# Reshaping a minibinder against the toxin RelG

A valine ringed by lysine, glutamate and asparagine marked the site, a small hydrophobic spot on a largely polar helix. It belonged to the target, the toxin RelG from Flavisolibacter ginsenosidimutans, which a 63-residue minibinder faced mainly with its second and third helices.

Target sequence: MYKVFVSEKVENEVKKIPIQYAKKIVEKINLLSENPRPYGNNKLSGFDNLYRIRVGIYRIIYTIEDEILTVEVVKVDHRNSAYK

Starting binder: QLEKLRRLREIVENLRPGPFLESARKLTLRVIDMVIGSGNVTEEDVRTFDRILSIMLRAMRSQ

Structure prediction before any mutation:
Amino acid sequence: MYKVFVSEKVENEVKKIPIQYAKKIVEKINLLSENPRPYGNNKLSGFDNLYRIRVGIYRIIYTIEDEILTVEVVKVDHRNSAYK
Amino acid sequence: QLEKLRRLREIVENLRPGPFLESARKLTLRVIDMVIGSGNVTEEDVRTFDRILSIMLRAMRSQ
């Protein structure tokens, strides 16, 4: 089992997301405790421990530290986040 | 279905998961509240959060 940390920033991001996606996002985040590399994940090139899961038009960006069995969710955003 | 989701919320709210699940618990409660506030709680919603509760309970038992 992996520890799963979600920052207050990410919590605030999720509350702005439409409910149909927010439900799926929170389920997938909890599932990371059992499997931090689920089918369909992508390791982001150019970064040491950064991973992505897509949920419809949203994505979950997170880190994995296997030595301490820890996942940190760092961002949840629209995959077209050009409007930052 | 609303009453079932409210009972699930109460269970998740009262969990004592330690530091590694506390933020996941807080996020789960936030999303449950969004669903309750929508005024349209479905059977699928209840099944989703029942699965999430099961994940949390397994994680707590394996610590």

Computation, not measurement, supplied the structures and decided whether each change strengthened binding, weakened it or left it alone. Each design was built on and compared with the baseline, the best design up to that point. Below, residues labelled RelG or target belong to the toxin, and all others to the binder.

## 1. S23M

S23M, in helix 2, ranked worse than the starting binder and was dropped. The serine had rested against RelG V6 and hydrogen-bonded to its backbone. Methionine still touched that valine and reached target E8, but the hydrogen bond was gone, which probably outweighed the added packing.

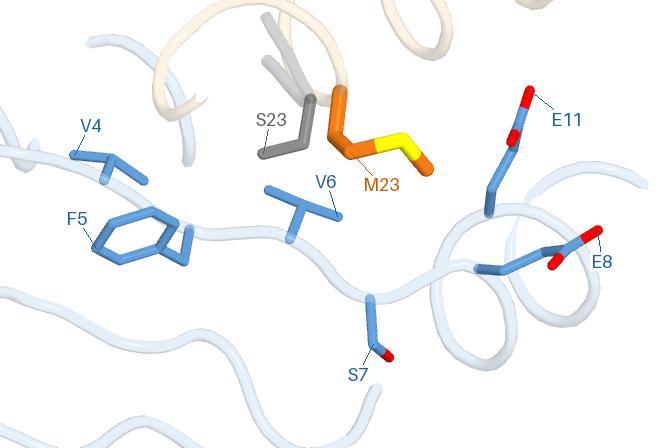
S23M, with the old side chain in gray, the new one in orange and target residues, including V6 and E8, in blue. Here and below, any dashes link polar atoms that lie close in one sampled model; the text counts only contacts that most of the models share.

## 2. F20A and K26R

Predicted affinity rose with F20A and K26R, and the pair entered the baseline. In the loop before helix 2, alanine kept phenylalanine's contact with RelG K3, while its backbone gained a hydrogen bond to that of target V4, a strand residue. In helix 2, lysine had only grazed RelG E11, whereas arginine formed a salt bridge with it. Either new bond could explain the gain.

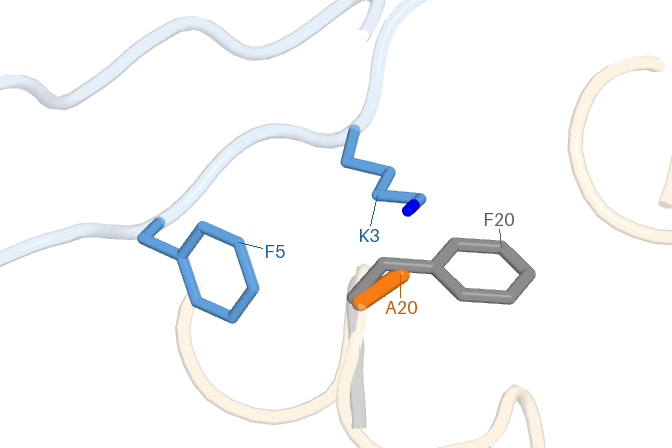
F20A beside RelG K3 and F5.

## 3. R26Y and S62T

R26Y with S62T left the ranking about the same, and neither was kept. Tyrosine traded the salt bridge to RelG E11 for a marginal contact, and threonine, at the end of helix 3, scarcely reached target M1, where serine had packed. The contacts did not explain why these losses cost so little.

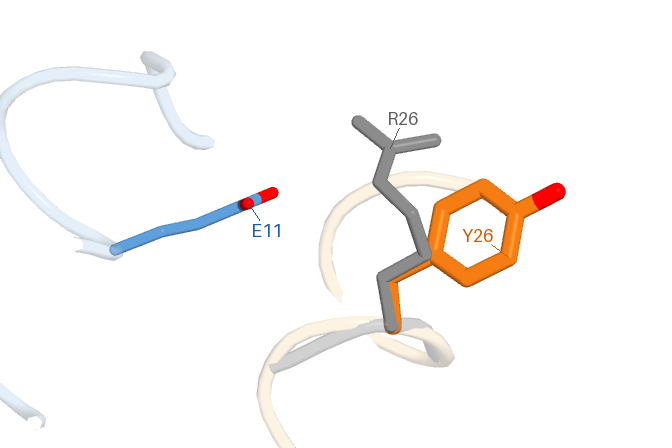
R26Y next to target E11.

## 4. I52Y

With I52Y, predicted affinity fell sharply, so isoleucine stayed. From helix 3 it had nestled against RelG V26, the central valine, along with target E27 and N30. The variant could not be placed reliably on the toxin, leaving its contacts unknown, but the ring was plausibly too large for that space.

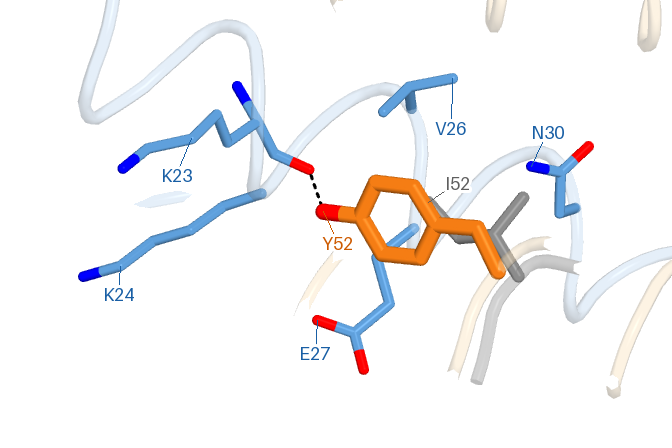
I52Y with RelG V26, E27 and N30.

## 5. S23D

S23D ranked better and joined the baseline. Like serine, aspartate lay against RelG V6 and hydrogen-bonded to its backbone, and it also touched target F5. A carboxylate is a good acceptor for a backbone amide, so a short polar side chain seemed to suit this spot in a way methionine had not.

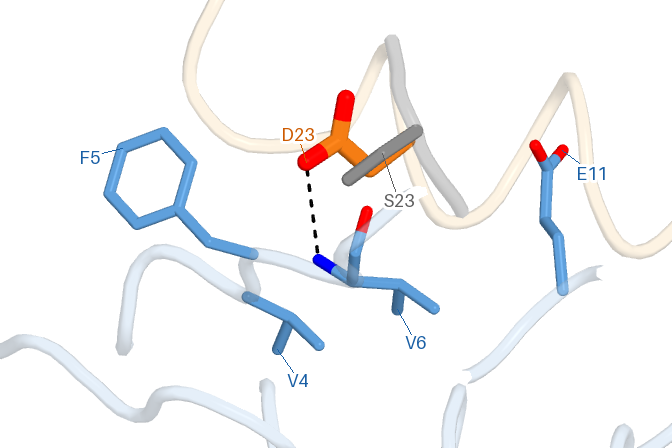
S23D alongside target F5 and V6.

## 6. S62A

Predicted affinity held steady with S62A, which was not adopted. Alanine met RelG M1 as serine had, although I55 lost its contact with target E34. The hydroxyl near the binder's tip apparently contributed little.

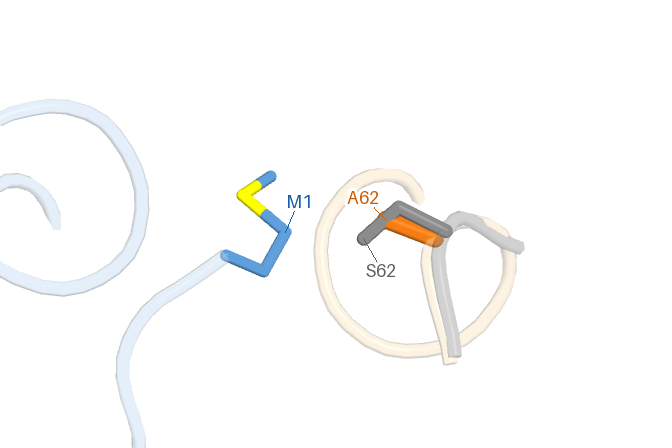
S62A near RelG M1.

## 7. R51N

R51N, in helix 3, ranked about level with the baseline and was set aside. Arginine's salt bridge to RelG E27 became a hydrogen bond from asparagine, and T48 came to rest against the same glutamate. These neutral contacts may have made up for the missing charge pair.

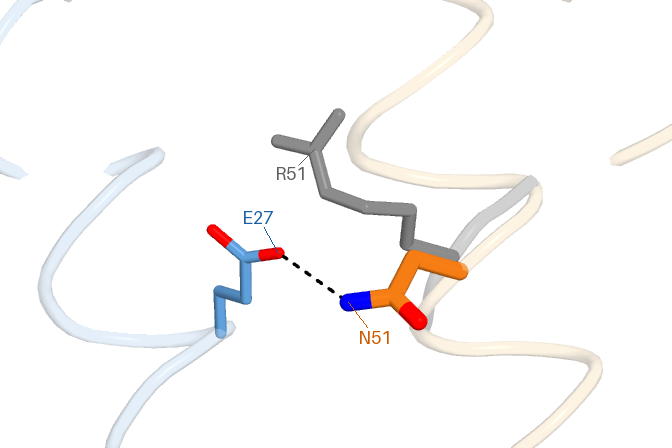
R51N facing target E27.

## 8. R51N and M56N

Combining R51N with M56N also made no appreciable difference, and the baseline stood. N51 again hydrogen-bonded to RelG E27. Farther along helix 3, N56 formed a hydrogen bond with target N30, which methionine had hardly reached. T48 gained contact with RelG E27, while F49 parted from RelG K23. An extra hydrogen bond thus brought no evident benefit in this pairing.

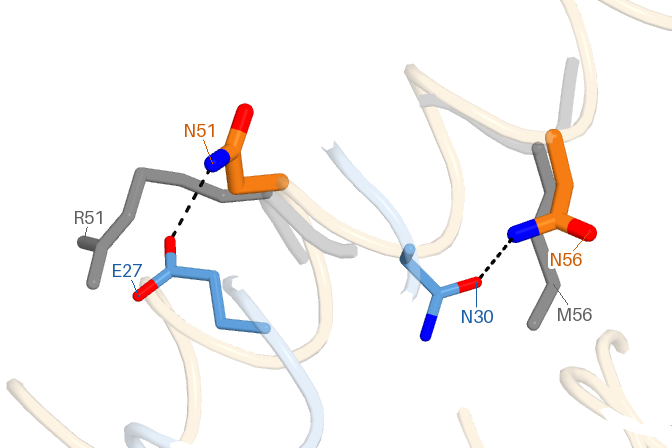
R51N and M56N opposite RelG E27 and N30.

## 9. R26K and R30N

After R26K and R30N, predicted affinity was essentially unchanged, and both arginines were retained. Each had leaned on RelG E11 and formed a salt bridge with it. Lysine merely brushed that glutamate, and asparagine only skimmed target K15. R30 had held its positive charge near that lysine, so relief from repulsion may have offset the lost bridges.

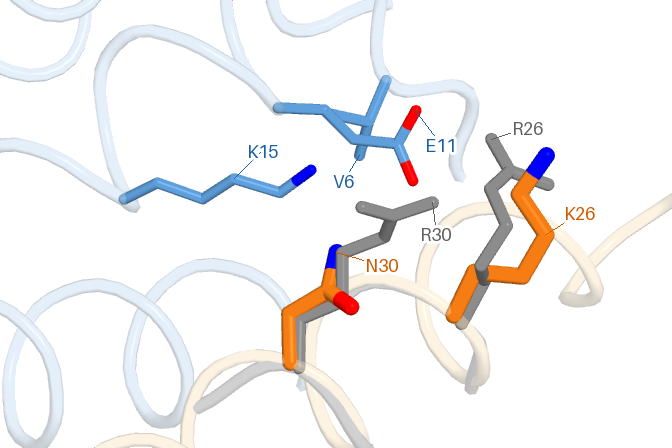
R26K and R30N with target E11 and K15.

## 10. I52S

I52S ranked far worse and was discarded. Serine hydrogen-bonded to RelG N30 but gave up isoleucine's packing against target V26, E27 and N30. New contacts from D45 to RelG K23 and from T48 to RelG E27 did not compensate. Taken with the tyrosine result, this suggested a need for a medium-sized hydrophobic side chain.

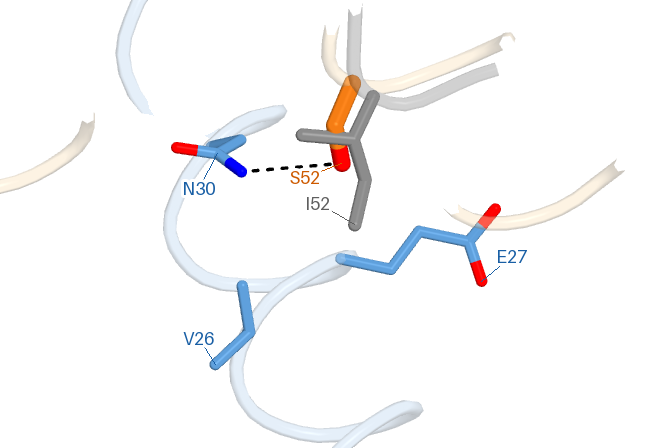
I52S across from RelG V26, E27 and N30.

## 11. D23V and M34L

D23V and M34L brought a large decrease in predicted affinity, and neither was carried forward. D23 had supplied the hydrogen bond to the RelG V6 backbone, and M34, later in helix 2, had lain against target K15 and I19. No dependable model of the new complex emerged. Valine's side chain cannot hydrogen-bond, and branched leucine is less adaptable than methionine, so either might have been responsible.

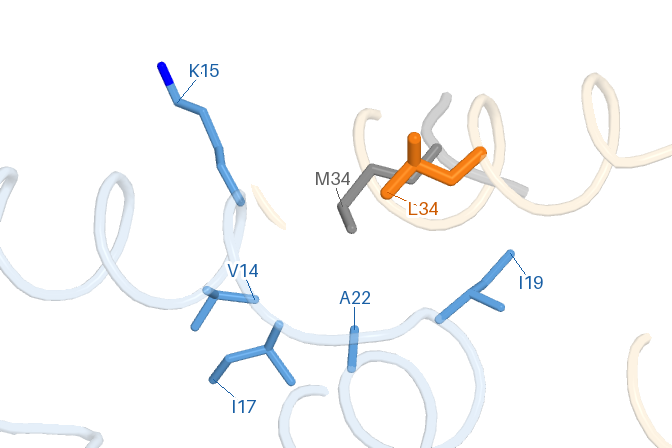
M34L among target V14, K15, I19 and A22.

## 12. D23L and L27F

The design carrying D23L and L27F ranked far below the baseline, which remained in place. Leucine at 23 still touched RelG V6 but lost the hydrogen bond and the contact with target F5. In mid-helix 2, phenylalanine kept L27's contacts with RelG E11, V14 and V26 and added target V6, V10 and I29. However, A20 lost its backbone bond to RelG V4. Broader hydrophobic contact apparently could not replace the polar links, though neither substitution was tested alone.

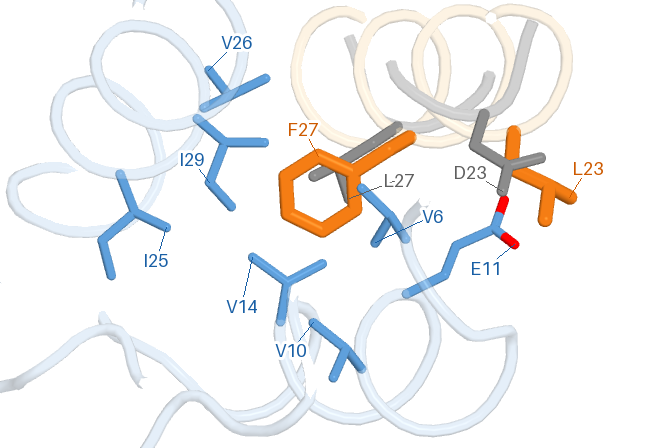
L27F and D23L with RelG V6, V10, V14, V26 and I29.

## 13. I11R and M56N

I11R together with M56N increased predicted affinity, giving a new baseline. N56 again turned a faint contact with RelG N30 into a hydrogen bond. Position 11, in helix 1, had no persistent contact with the target as either isoleucine or arginine. Since M56N had shown no benefit beside R51N, the bond could not take sole credit, and any contribution from R11 was not visible in the contacts.

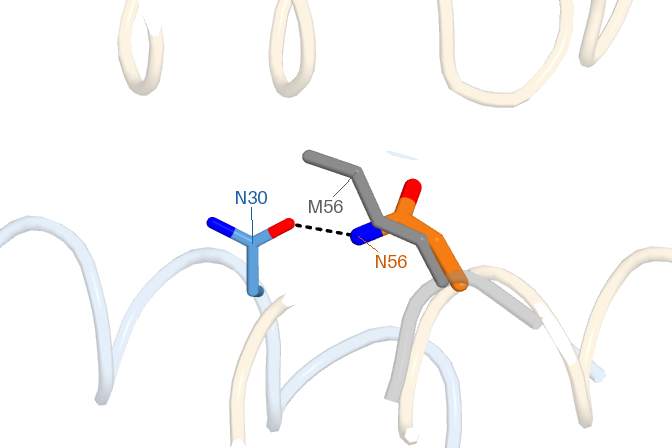
M56N beside target N30.

## 14. R30I and I52F

Predicted affinity fell steeply with R30I and I52F, and both were rejected. Isoleucine at 30 touched RelG E11 and K15 without arginine's salt bridge. Phenylalanine at 52 stayed on target V26 and E27 but left target N30, and I55 lost RelG E34. Because R30 had been replaced without evident cost in design 9, the ring at 52 was the likelier cause.

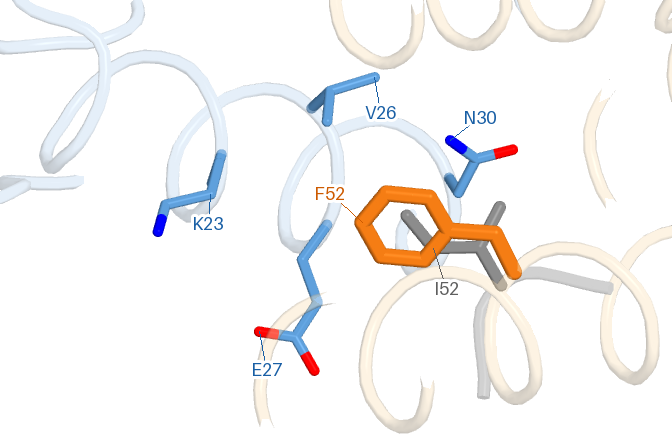
I52F near RelG V26, E27 and N30.

## 15. M34V and V35Y

M34V and V35Y, neighbours in helix 2, ranked worse and were not kept. Valine at 34 held on to RelG I19 but lost methionine's contact with target K15. Tyrosine at 35 preserved the contact with RelG K23 and extended to target I19, while T28 and T48 picked up RelG V26 and K23, respectively. Shorter reach at 34 or extra bulk at 35 may have outweighed these additions.

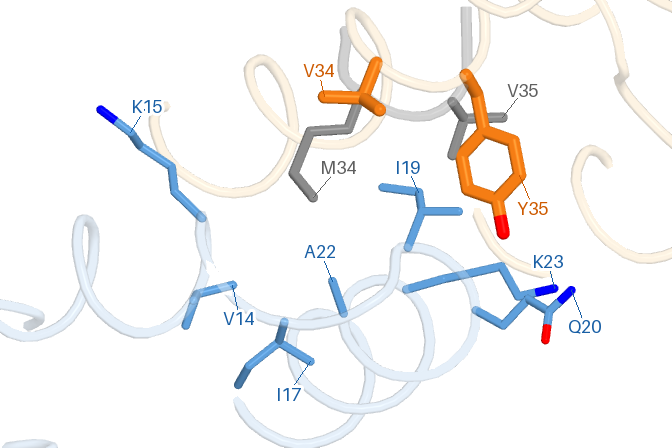
M34V and V35Y by target K15, I19 and K23.

## 16. L27K and V31W

With L27K and V31W, predicted affinity decreased greatly, so the baseline was retained. L27 had sat against RelG E11, V14 and V26, and V31, a helical turn away, against target A22, K23 and V26. How the variant would dock remained uncertain. Burying a charge and forcing a large ring into a valine's space were both plausible penalties.

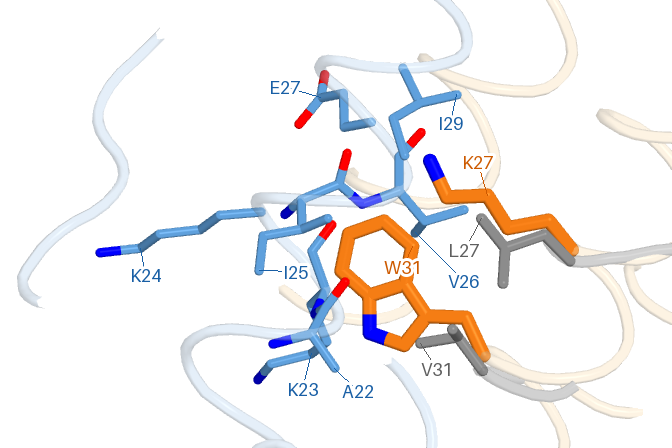
L27K and V31W, laid onto the earlier design's pose, with RelG A22, K23 and V26.

## 17. R30M and R51F

R30M plus R51F ranked on a par with the baseline and did not replace it. The salt bridges to RelG E11 and E27 gave way to packing, with methionine along target E11, V14 and K15 and phenylalanine against target E27 and L31. L27 also reached RelG I29. At these positions, nonpolar contact seemed a fair exchange for charge pairing.

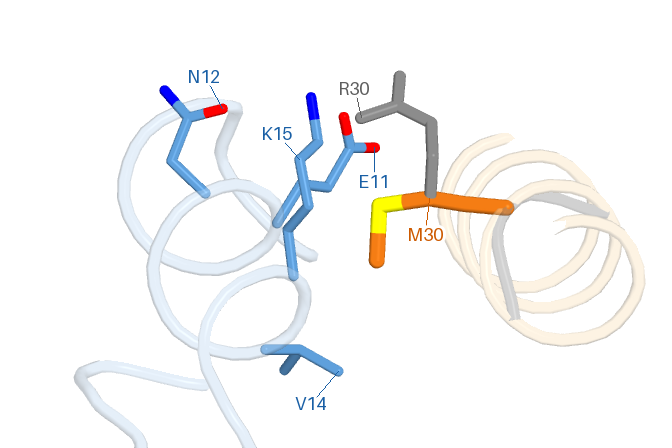
R30M alongside target E11, V14 and K15.

## 18. A24F and R26K

A24F and R26K ranked much worse and were dropped. In helix 2, alanine had made only glancing contact with RelG V4 and N30, whereas phenylalanine pressed on target I29 and N30. Lysine lost the salt bridge to RelG E11. The nearby contacts changed too: A20 lost its backbone bond to target V4, L21 left that same valine, and D23 lay close to the like-charged RelG E11. As R26K had been tolerated in design 9, the ring had probably displaced this segment.

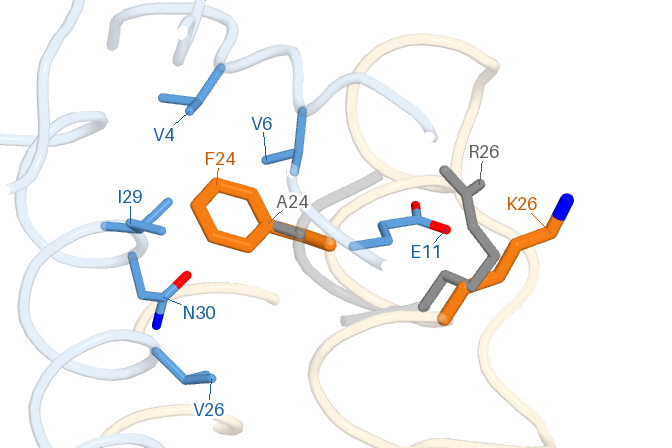
A24F and R26K with RelG V4, E11, I29 and N30.

## The resulting binder

Design 13 was the best overall and ranked far better than the start, with a confidently predicted interface. It carried I11R, F20A, S23D, K26R and M56N.

Final sequence: QLEKLRRLRERVENLRPGPALEDARRLTLRVIDMVIGSGNVTEEDVRTFDRILSINLRAMRSQ

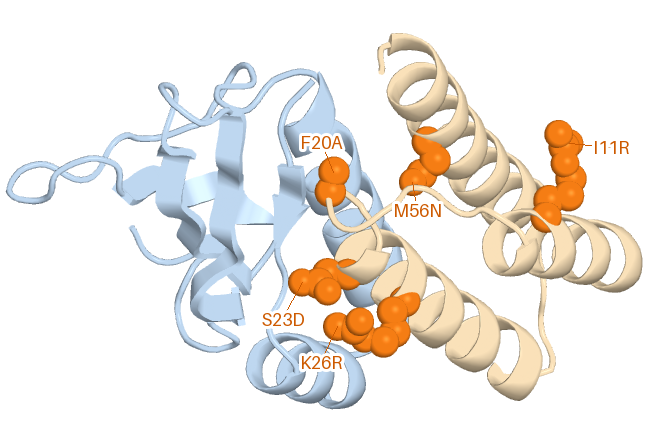
The whole final complex, with RelG in pale blue, the binder in pale orange and side chains that differ from the start as orange spheres.

## What RelG wanted from a binder

The predictions favored moderately sized aliphatic side chains around RelG V26, supplied by binder L27, V31 and I52, with M34 and V35 extending the patch. Position 52 gave the clearest evidence, since serine and tyrosine each ranked far worse on their own. Along target K3 to V6, the favored arrangement was polar: a backbone hydrogen bond from A20 and a short acceptor at 23, where aspartate did best.

R26, paired with RelG E11, and N56, bonded to RelG N30, belonged to improved designs, although neither was shown to help alone. Positions 30, 51 and 62 accepted varied chemistry, and several salt bridges could be traded away with little predicted effect.

The predictions argued against hydrophobic side chains at 23 and against shrinking or enlarging I52. On the weaker evidence of paired substitutions, they also discouraged a charge at 27 and aromatic rings at 24, 27, 31 or 35, even where a ring touched more of the target.